User: The target is a DUF1318 domain-containing protein from Motiliproteus sp. MSK22-1.

Target sequence: MIFGLLVGLTTSLPASALTLSEAKSAGLAGELPNGYLGSVHSNPSAELTNLINSINQKRRSAYSNSAKDAGVTLDIMEKRVGQRLIQRTPSGQYFKTPSGHWQKK

Starting minibinder: EEEEEEEEEVRELAEEILKFLREMKERGIITAEDVIEFLLLLMELKAAKKNPEKYEKYFNAMMEIYRKAKKKEEEQ

Predicted starting complex, target first:
């Protein structure tokens, strides 16, 4: 009888270390005019896609609450945040123009 | 432990100021843009809790909005 030893190696990889700061510095993600993140290049990695989606979900919740606090529509809040985040985008990082083109600051 | 207590105190202060700013906006003393700016800084403050220089900069900017609103109310 062969005794199959199933040794579960618990050496899990570290939780994803890709941060927004790293994604922006690498030119992978950038700010949209509507206050959300987008992938600068087509066919983003699953890791980048998950990061963007996760942050955008949190952003939408924050914008919804902030719009209520300021007494404006969600759309107004999203556009105001987008404008500010693009204004504050550091030199060398990406944002998307209203015409749909990625541009480096 | 002290870090969590300080964060809670800042959160409570920010909520109190936000209530005041909403009231000033409803009275027409400040604009929705002033409230939006405070909320943008608050979001940035929360994201900067590991960066003391940015944290202080955002906190001071938030307090400046409060101070200006208080001054405008007193001028009524």
């Amino acid at each position: 009888m062969i005794f199959g030893l199933l040794v579960g190696l618990t050496t899990s990889l570290p939780a994803s270390a890709l941060t927004l700061s790293e994604a922006k510095s690498a030119g992978l993600a950038g700010e949209l005019p509507n206050g959300y993140l987008g992938s600068v290049h087509s066919n983003p990695s699953a890791e980048l896609t998950n990061l963007i989606n996760s942050i955008n979900q949190k952003r939408r919740s924050a914008y919804s609450n902030s719009a209520k606090d300021a007494g404006v529509t969600l759309d107004i809040m999203e556009k105001r945040v987008g404008q500010r985040l693009i204004q504050r985008t550091p030199s060398g990082q990406y944002f998307k123009t209203p015409s749909g083109h990625w541009q480096k600051k | 432990e002290e870090e969590e207590e300080e964060e809670e105190e800042v959160r409570e202060l920010a909520e109190e100021i936000l209530k005041f700013l909403r009231e000033m906006k409803e009275r027409g003393i400040i604009t929705a843009e002033d409230v939006i700016e405070f909320l943008l800084l608050l979001m940035e403050l929360k994201a900067a809790k590991k960066n003391p220089e940015k944290y202080e900069k955002y906190f001071n900017a938030m307090m400046e909005i409060y101070r200006k609103a208080k001054k405008k109310e007193e001028e009524q």

Model: Every structure and outcome here is computed rather than measured, with each effect judged by comparing predicted interfaces.

User: What happens with A32G and I36K together?

Model: The mutant shows a large predicted loss. In the binder's second helix, Ala32 only grazes the target's Ala70 and Val72, while Ile36 rests against its Met77 and Arg80. With both changes, the model cannot place the binder reliably. Glycine may loosen the helix, and lysine brings a positive charge near an arginine, but their effects cannot be separated here.

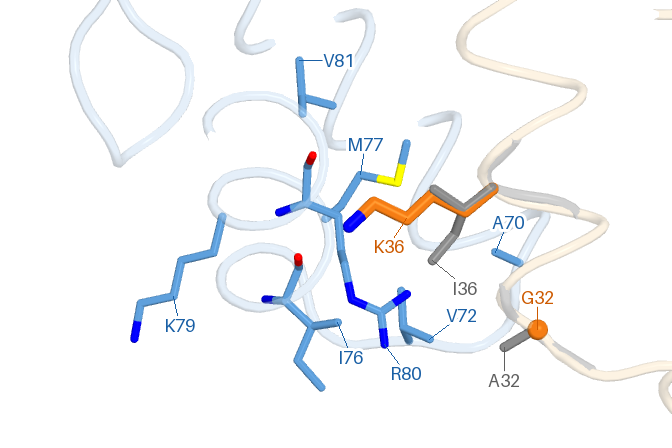
I36K and A32G overlaid on the earlier pose, with old side chains gray, new ones orange and target residues, including Ala70, Val72, Met77 and Arg80, blue. Each close-up shows one of several predicted models, with close polar atoms joined by dashes; the text follows the consensus of the predictions, so the two can differ.

User: And A32S alone?

Model: That gives a predicted gain, and the mutant becomes the working design. Like alanine, serine makes only glancing contact with the target's Ala70 and Val72, so the contacts do not explain the result. It does add a hydroxyl capable of hydrogen bonding while staying small.

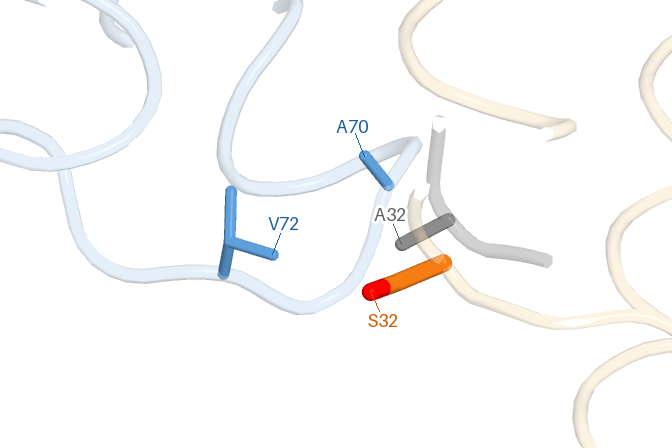
A32S beside the target's Ala70 and Val72.

User: How does I36L with E37L compare?

Model: It brings a large predicted loss. In the working design, Ile36 sits against the target's Val72, Met77 and Arg80, and its neighbor Glu37 forms a salt bridge with the target's Arg84. The mutant has no dependable pose. Leucine reshapes the first contact and cannot supply the charge for the second, so either could be responsible.

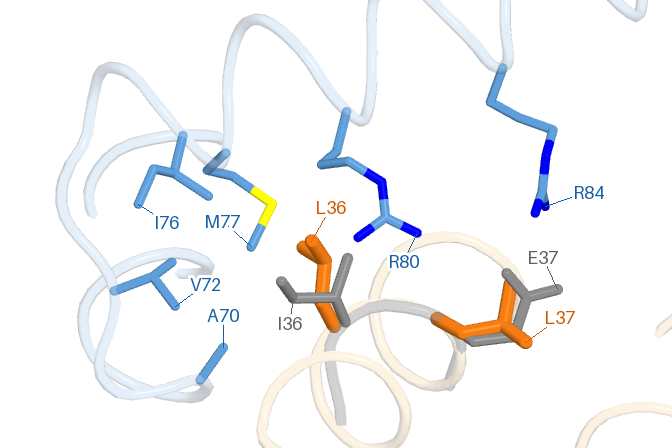
I36L and E37L overlaid on the earlier pose, near the target's Val72, Met77, Arg80 and Arg84.

User: What about R22K with E37M?

Model: The predicted loss is large, and the binding arrangement becomes uncertain. Arg22, in the binder's first helix, lies against the target's Asp69, and lysine keeps its positive charge. Methionine, however, removes Glu37's charge pairing with the target's Arg84. That is the likelier cause on chemical grounds, though this mutant does not isolate it.

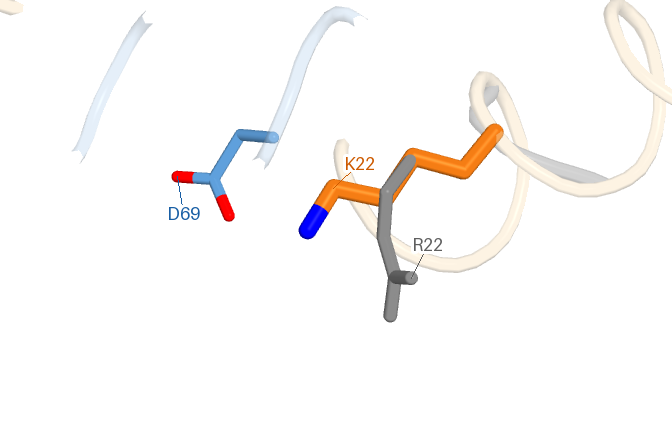
R22K overlaid on the earlier pose, next to the target's Asp69.

User: What do L39Y and L40W do?

Model: Together they cause a large predicted loss. Both leucines belong to the second helix, with Leu39 touching the target's Ser66 and Leu40 nestling against its Val81 and Arg84. Once both are aromatic, no trustworthy pose emerges. One or both rings may be too bulky for the space between the helices.

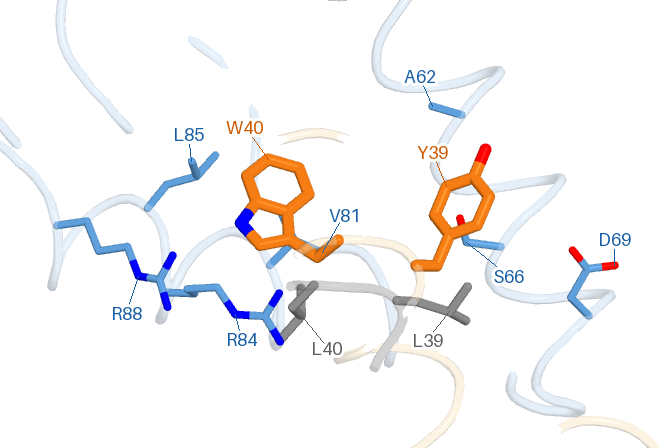
L40W and L39Y with target residues including Ser66, Val81 and Arg84.

User: How does L18V fare?

Model: The prediction is essentially unchanged, so the working design keeps leucine. Leu18, in the first helix, leans on the target's Asp69, and the shorter valine does too. This contact seems to tolerate a smaller hydrophobic side chain.

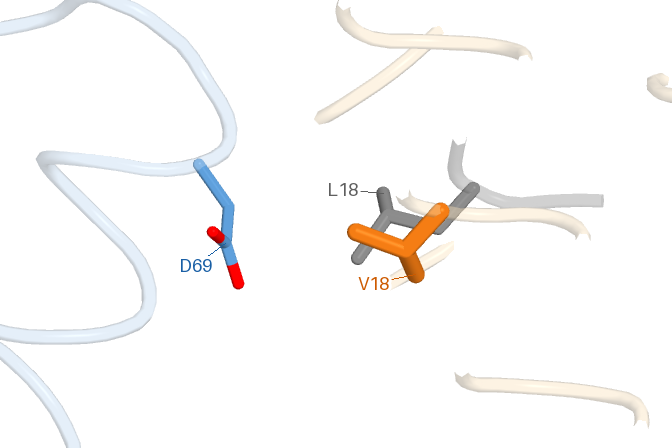
L18V beside the target's Asp69.

User: And E44S?

Model: A large predicted loss follows from this single change. Glu44, further along the second helix, lies against the target's Arg84 and Arg88 and forms salt bridges with them. Serine is short and neutral, and the model no longer settles on a pose. The arginines probably need a negatively charged partner here.

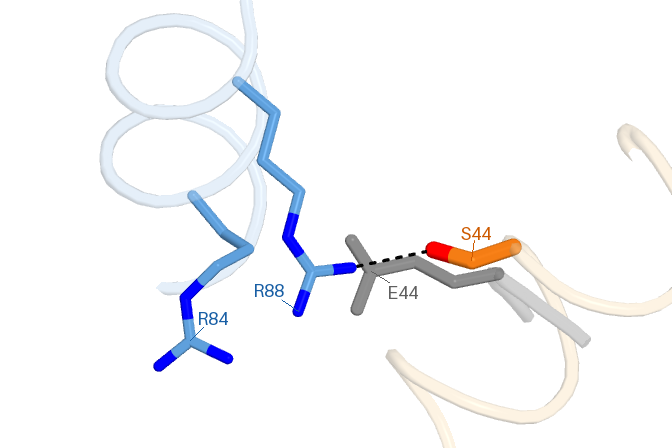
E44S with the target's Arg84 and Arg88.

User: What if I36K is combined with L39M?

Model: The result is a large predicted loss, with no reliable placement of the binder. Ile36 had covered the target's Val72, Met77 and Arg80, and Leu39 had met its Ser66. Methionine stays hydrophobic, whereas lysine puts charge on a partly nonpolar patch beside an arginine. Both mutants containing I36K do poorly, which casts suspicion on it, but each carries another change.

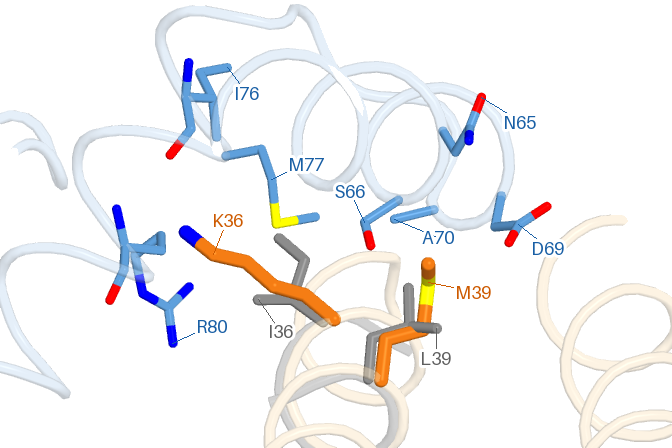
I36K and L39M overlaid on the earlier pose, near the target's Ser66, Met77 and Arg80.

User: What does E37D do?

Model: It produces a large predicted loss. Glu37 reaches the target's Arg84 to form a salt bridge, but with aspartate the whole pose is in doubt. The charge is the same and the side chain is one carbon shorter, which suggests that this position needs reach as well as charge.

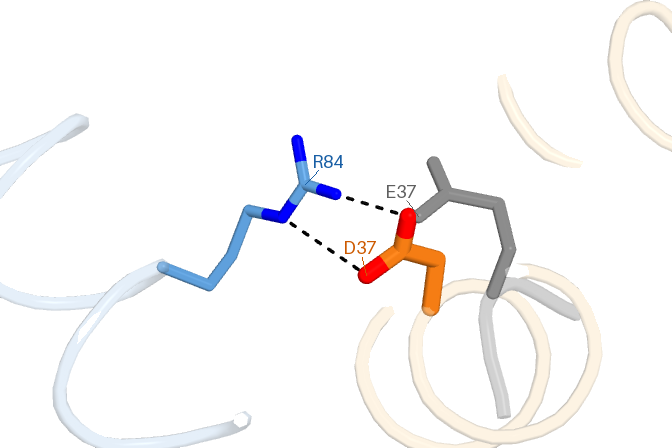
E37D beside the target's Arg84.

User: How about E44F?

Model: The model gives a large predicted loss and no credible pose. Phenylalanine can in principle stack against arginine, but it cannot replace Glu44's salt bridges to the target's Arg84 and Arg88. As with serine, the missing negative charge is a plausible explanation.

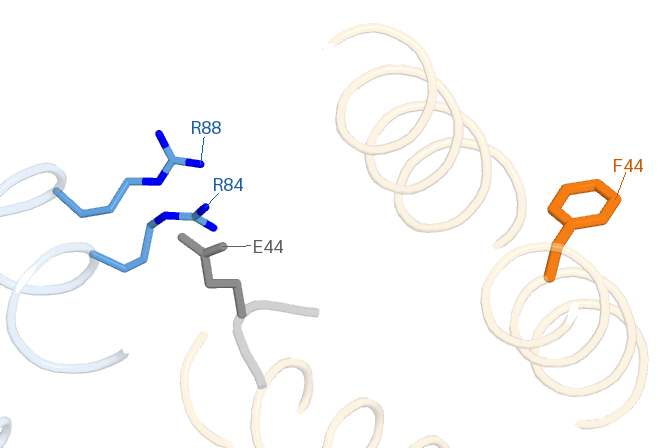
E44F overlaid on the earlier pose, with the target's Arg84 and Arg88.

User: What is the effect of V35L?

Model: It is a large predicted loss. Val35, in the second helix, sits against the target's Ala70. Leucine keeps that contact and also reaches the target's Asp69, so the contacts alone do not account for the drop. Perhaps moving the branch point away from the backbone makes for an awkward fit.

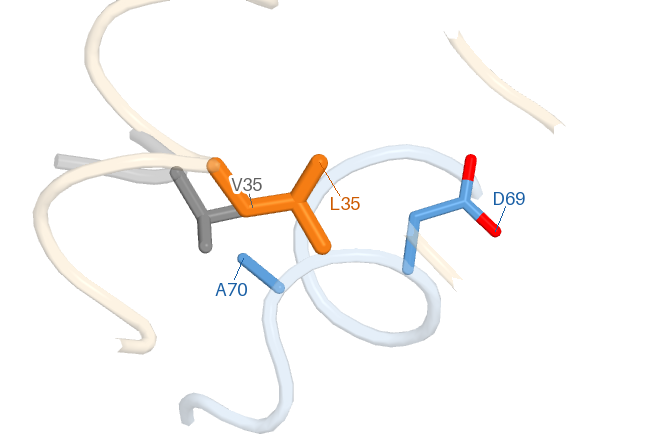
V35L with the target's Asp69 and Ala70.

User: And L18V together with E37I?

Model: This pair leads to a large predicted loss and leaves the pose unresolved. Before the changes, Leu18 touches the target's Asp69 and Glu37 pairs with its Arg84. Since L18V alone makes little difference, E37I is the probable cause, as isoleucine cannot form that salt bridge.

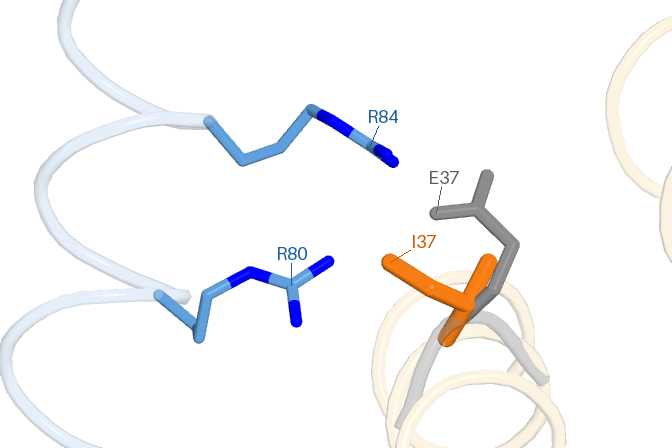
E37I overlaid on the earlier pose, near the target's Arg80 and Arg84.

User: What happens with E44D?

Model: There is a large predicted gain, and this mutant is now the working design, carrying A32S and E44D. Aspartate keeps glutamate's packing and salt bridges with the target's Arg84 and Arg88. In addition, Tyr58 in the binder's third helix now rests against Arg88. The shorter acid may hold that arginine where the tyrosine can meet it. The same shortening costs heavily at position 37, so the favored length depends on the site.

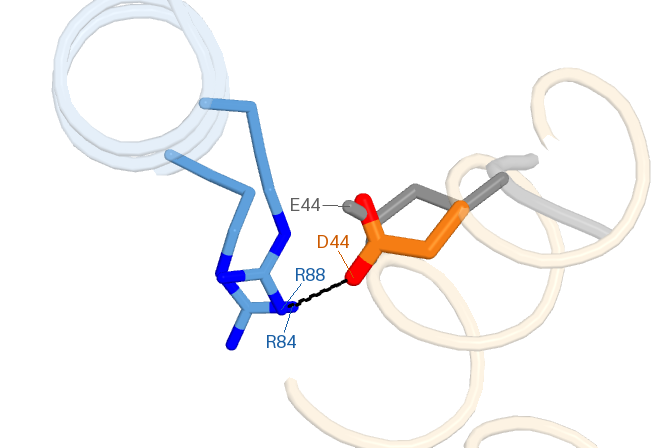
E44D with the target's Arg84 and Arg88.

User: How do E33L and L41I fare?

Model: They give a large predicted loss. Both are in the second helix. Glu33 forms a salt bridge with the target's Arg80, which leucine merely brushes, while position 41 hardly meets the target's Arg84 with either side chain. Elsewhere, Leu18 picks up contact with the target's Asp69, but Leu40 loses contact with Arg80, and Ser32 loses a hydrogen bond that it makes to the target's Ala70 backbone in the working design. The missing salt bridge is the likelier cause, though neither change is tested alone.

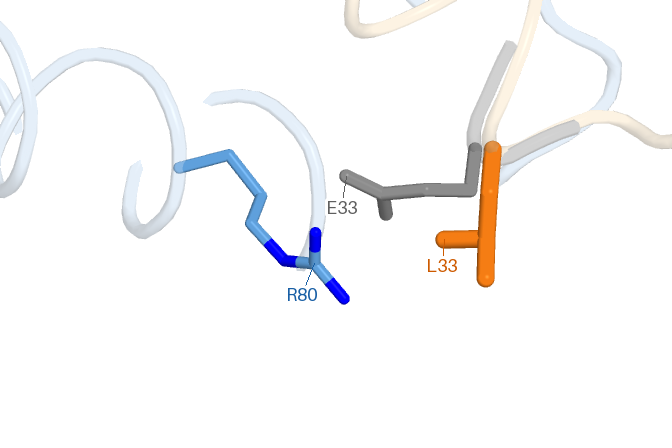
E33L beside the target's Arg80.

User: What about R22K with V35I?

Model: The pair earns a predicted gain and joins the working design. Lys22 keeps the packing and salt bridge that Arg22 makes with the target's Asp69, Ile35 lies against the target's Ala70 as valine does, and Leu18 regains contact with Asp69. Unlike leucine, isoleucine retains valine's branch next to the backbone, which may suit this spot. Neither change can take the credit alone, but the result supports E37M as the problem in the earlier R22K mutant.

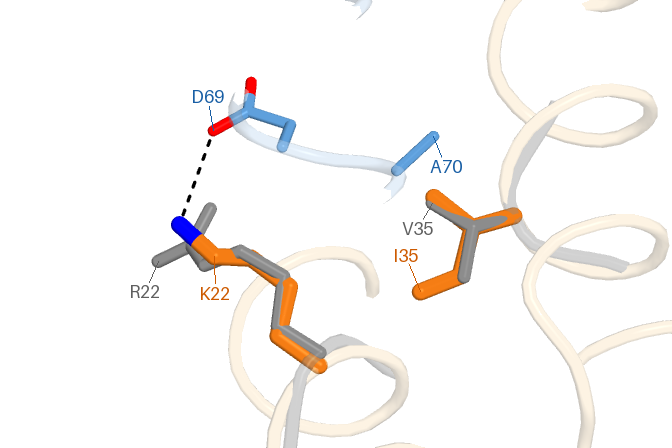
R22K and V35I with the target's Asp69 and Ala70.

User: And I36Y with L40Y?

Model: A large predicted loss results, and the binder has no convincing pose. In the working design, Ile36 contacts the target's Val72 and Arg80, and Leu40 fits against its Arg80, Val81 and Arg84. Tyrosines add bulk and polar tips in the middle of the interface, where one or both probably crowd the target.

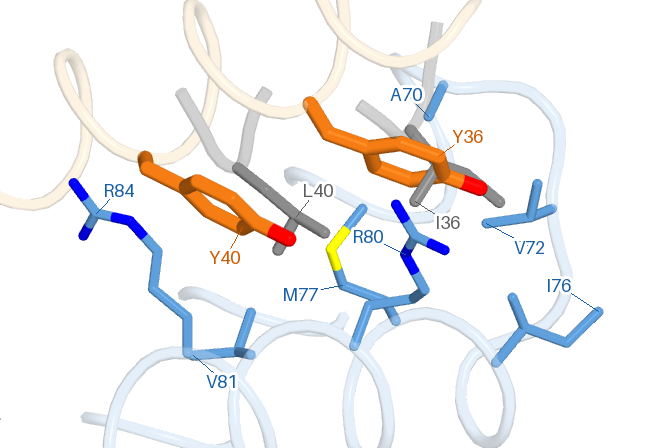
I36Y and L40Y with target residues including Val72, Arg80, Val81 and Arg84.

User: Which design is best overall, and what does this target want?

Model: The best carries R22K, A32S, V35I and E44D. It shows a large predicted gain over the start, with a confidently modelled interface.

Final sequence: EEEEEEEEEVRELAEEILKFLKEMKERGIITSEDIIEFLLLLMDLKAAKKNPEKYEKYFNAMMEIYRKAKKKEEEQ

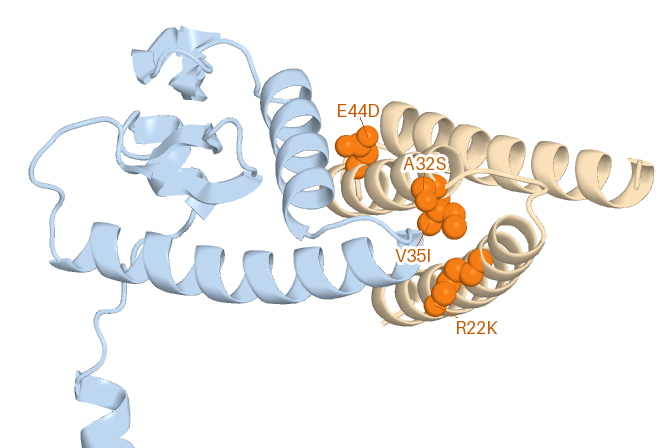
The whole final complex, with the target pale blue, the binder pale orange and side chains that differ from the start as orange spheres.

The predictions favor a second helix that presents acids to the target's arginines: Glu33 for Arg80, the long Glu37 for Arg84, and the shorter Asp44 for Arg84 and Arg88. From the third helix, Tyr58 adds packing and a hydrogen bond to Arg88.

Alongside the acids, they favor nonaromatic hydrophobic side chains. The binder's Ile35 meets Ala70, Ile36 meets Val72 and Arg80, and Leu39 meets Ser66. Leu40 and Met43 cover the region around the target's Val81 and Arg84, although Met43 is never varied.

Near the target's Asp69 and Ala70, the favored design has a positive charge at 22 for the aspartate and a small serine at 32 that hydrogen bonds to the alanine's backbone. Position 18 tolerates either leucine or valine.

The clearest things to avoid are removing the charge at 44, shortening or neutralizing Glu37, and placing leucine at 35. Replacing Ile36, putting aromatics at 39 or 40, and neutralizing Glu33 also accompany large predicted losses, though that evidence comes only from paired changes.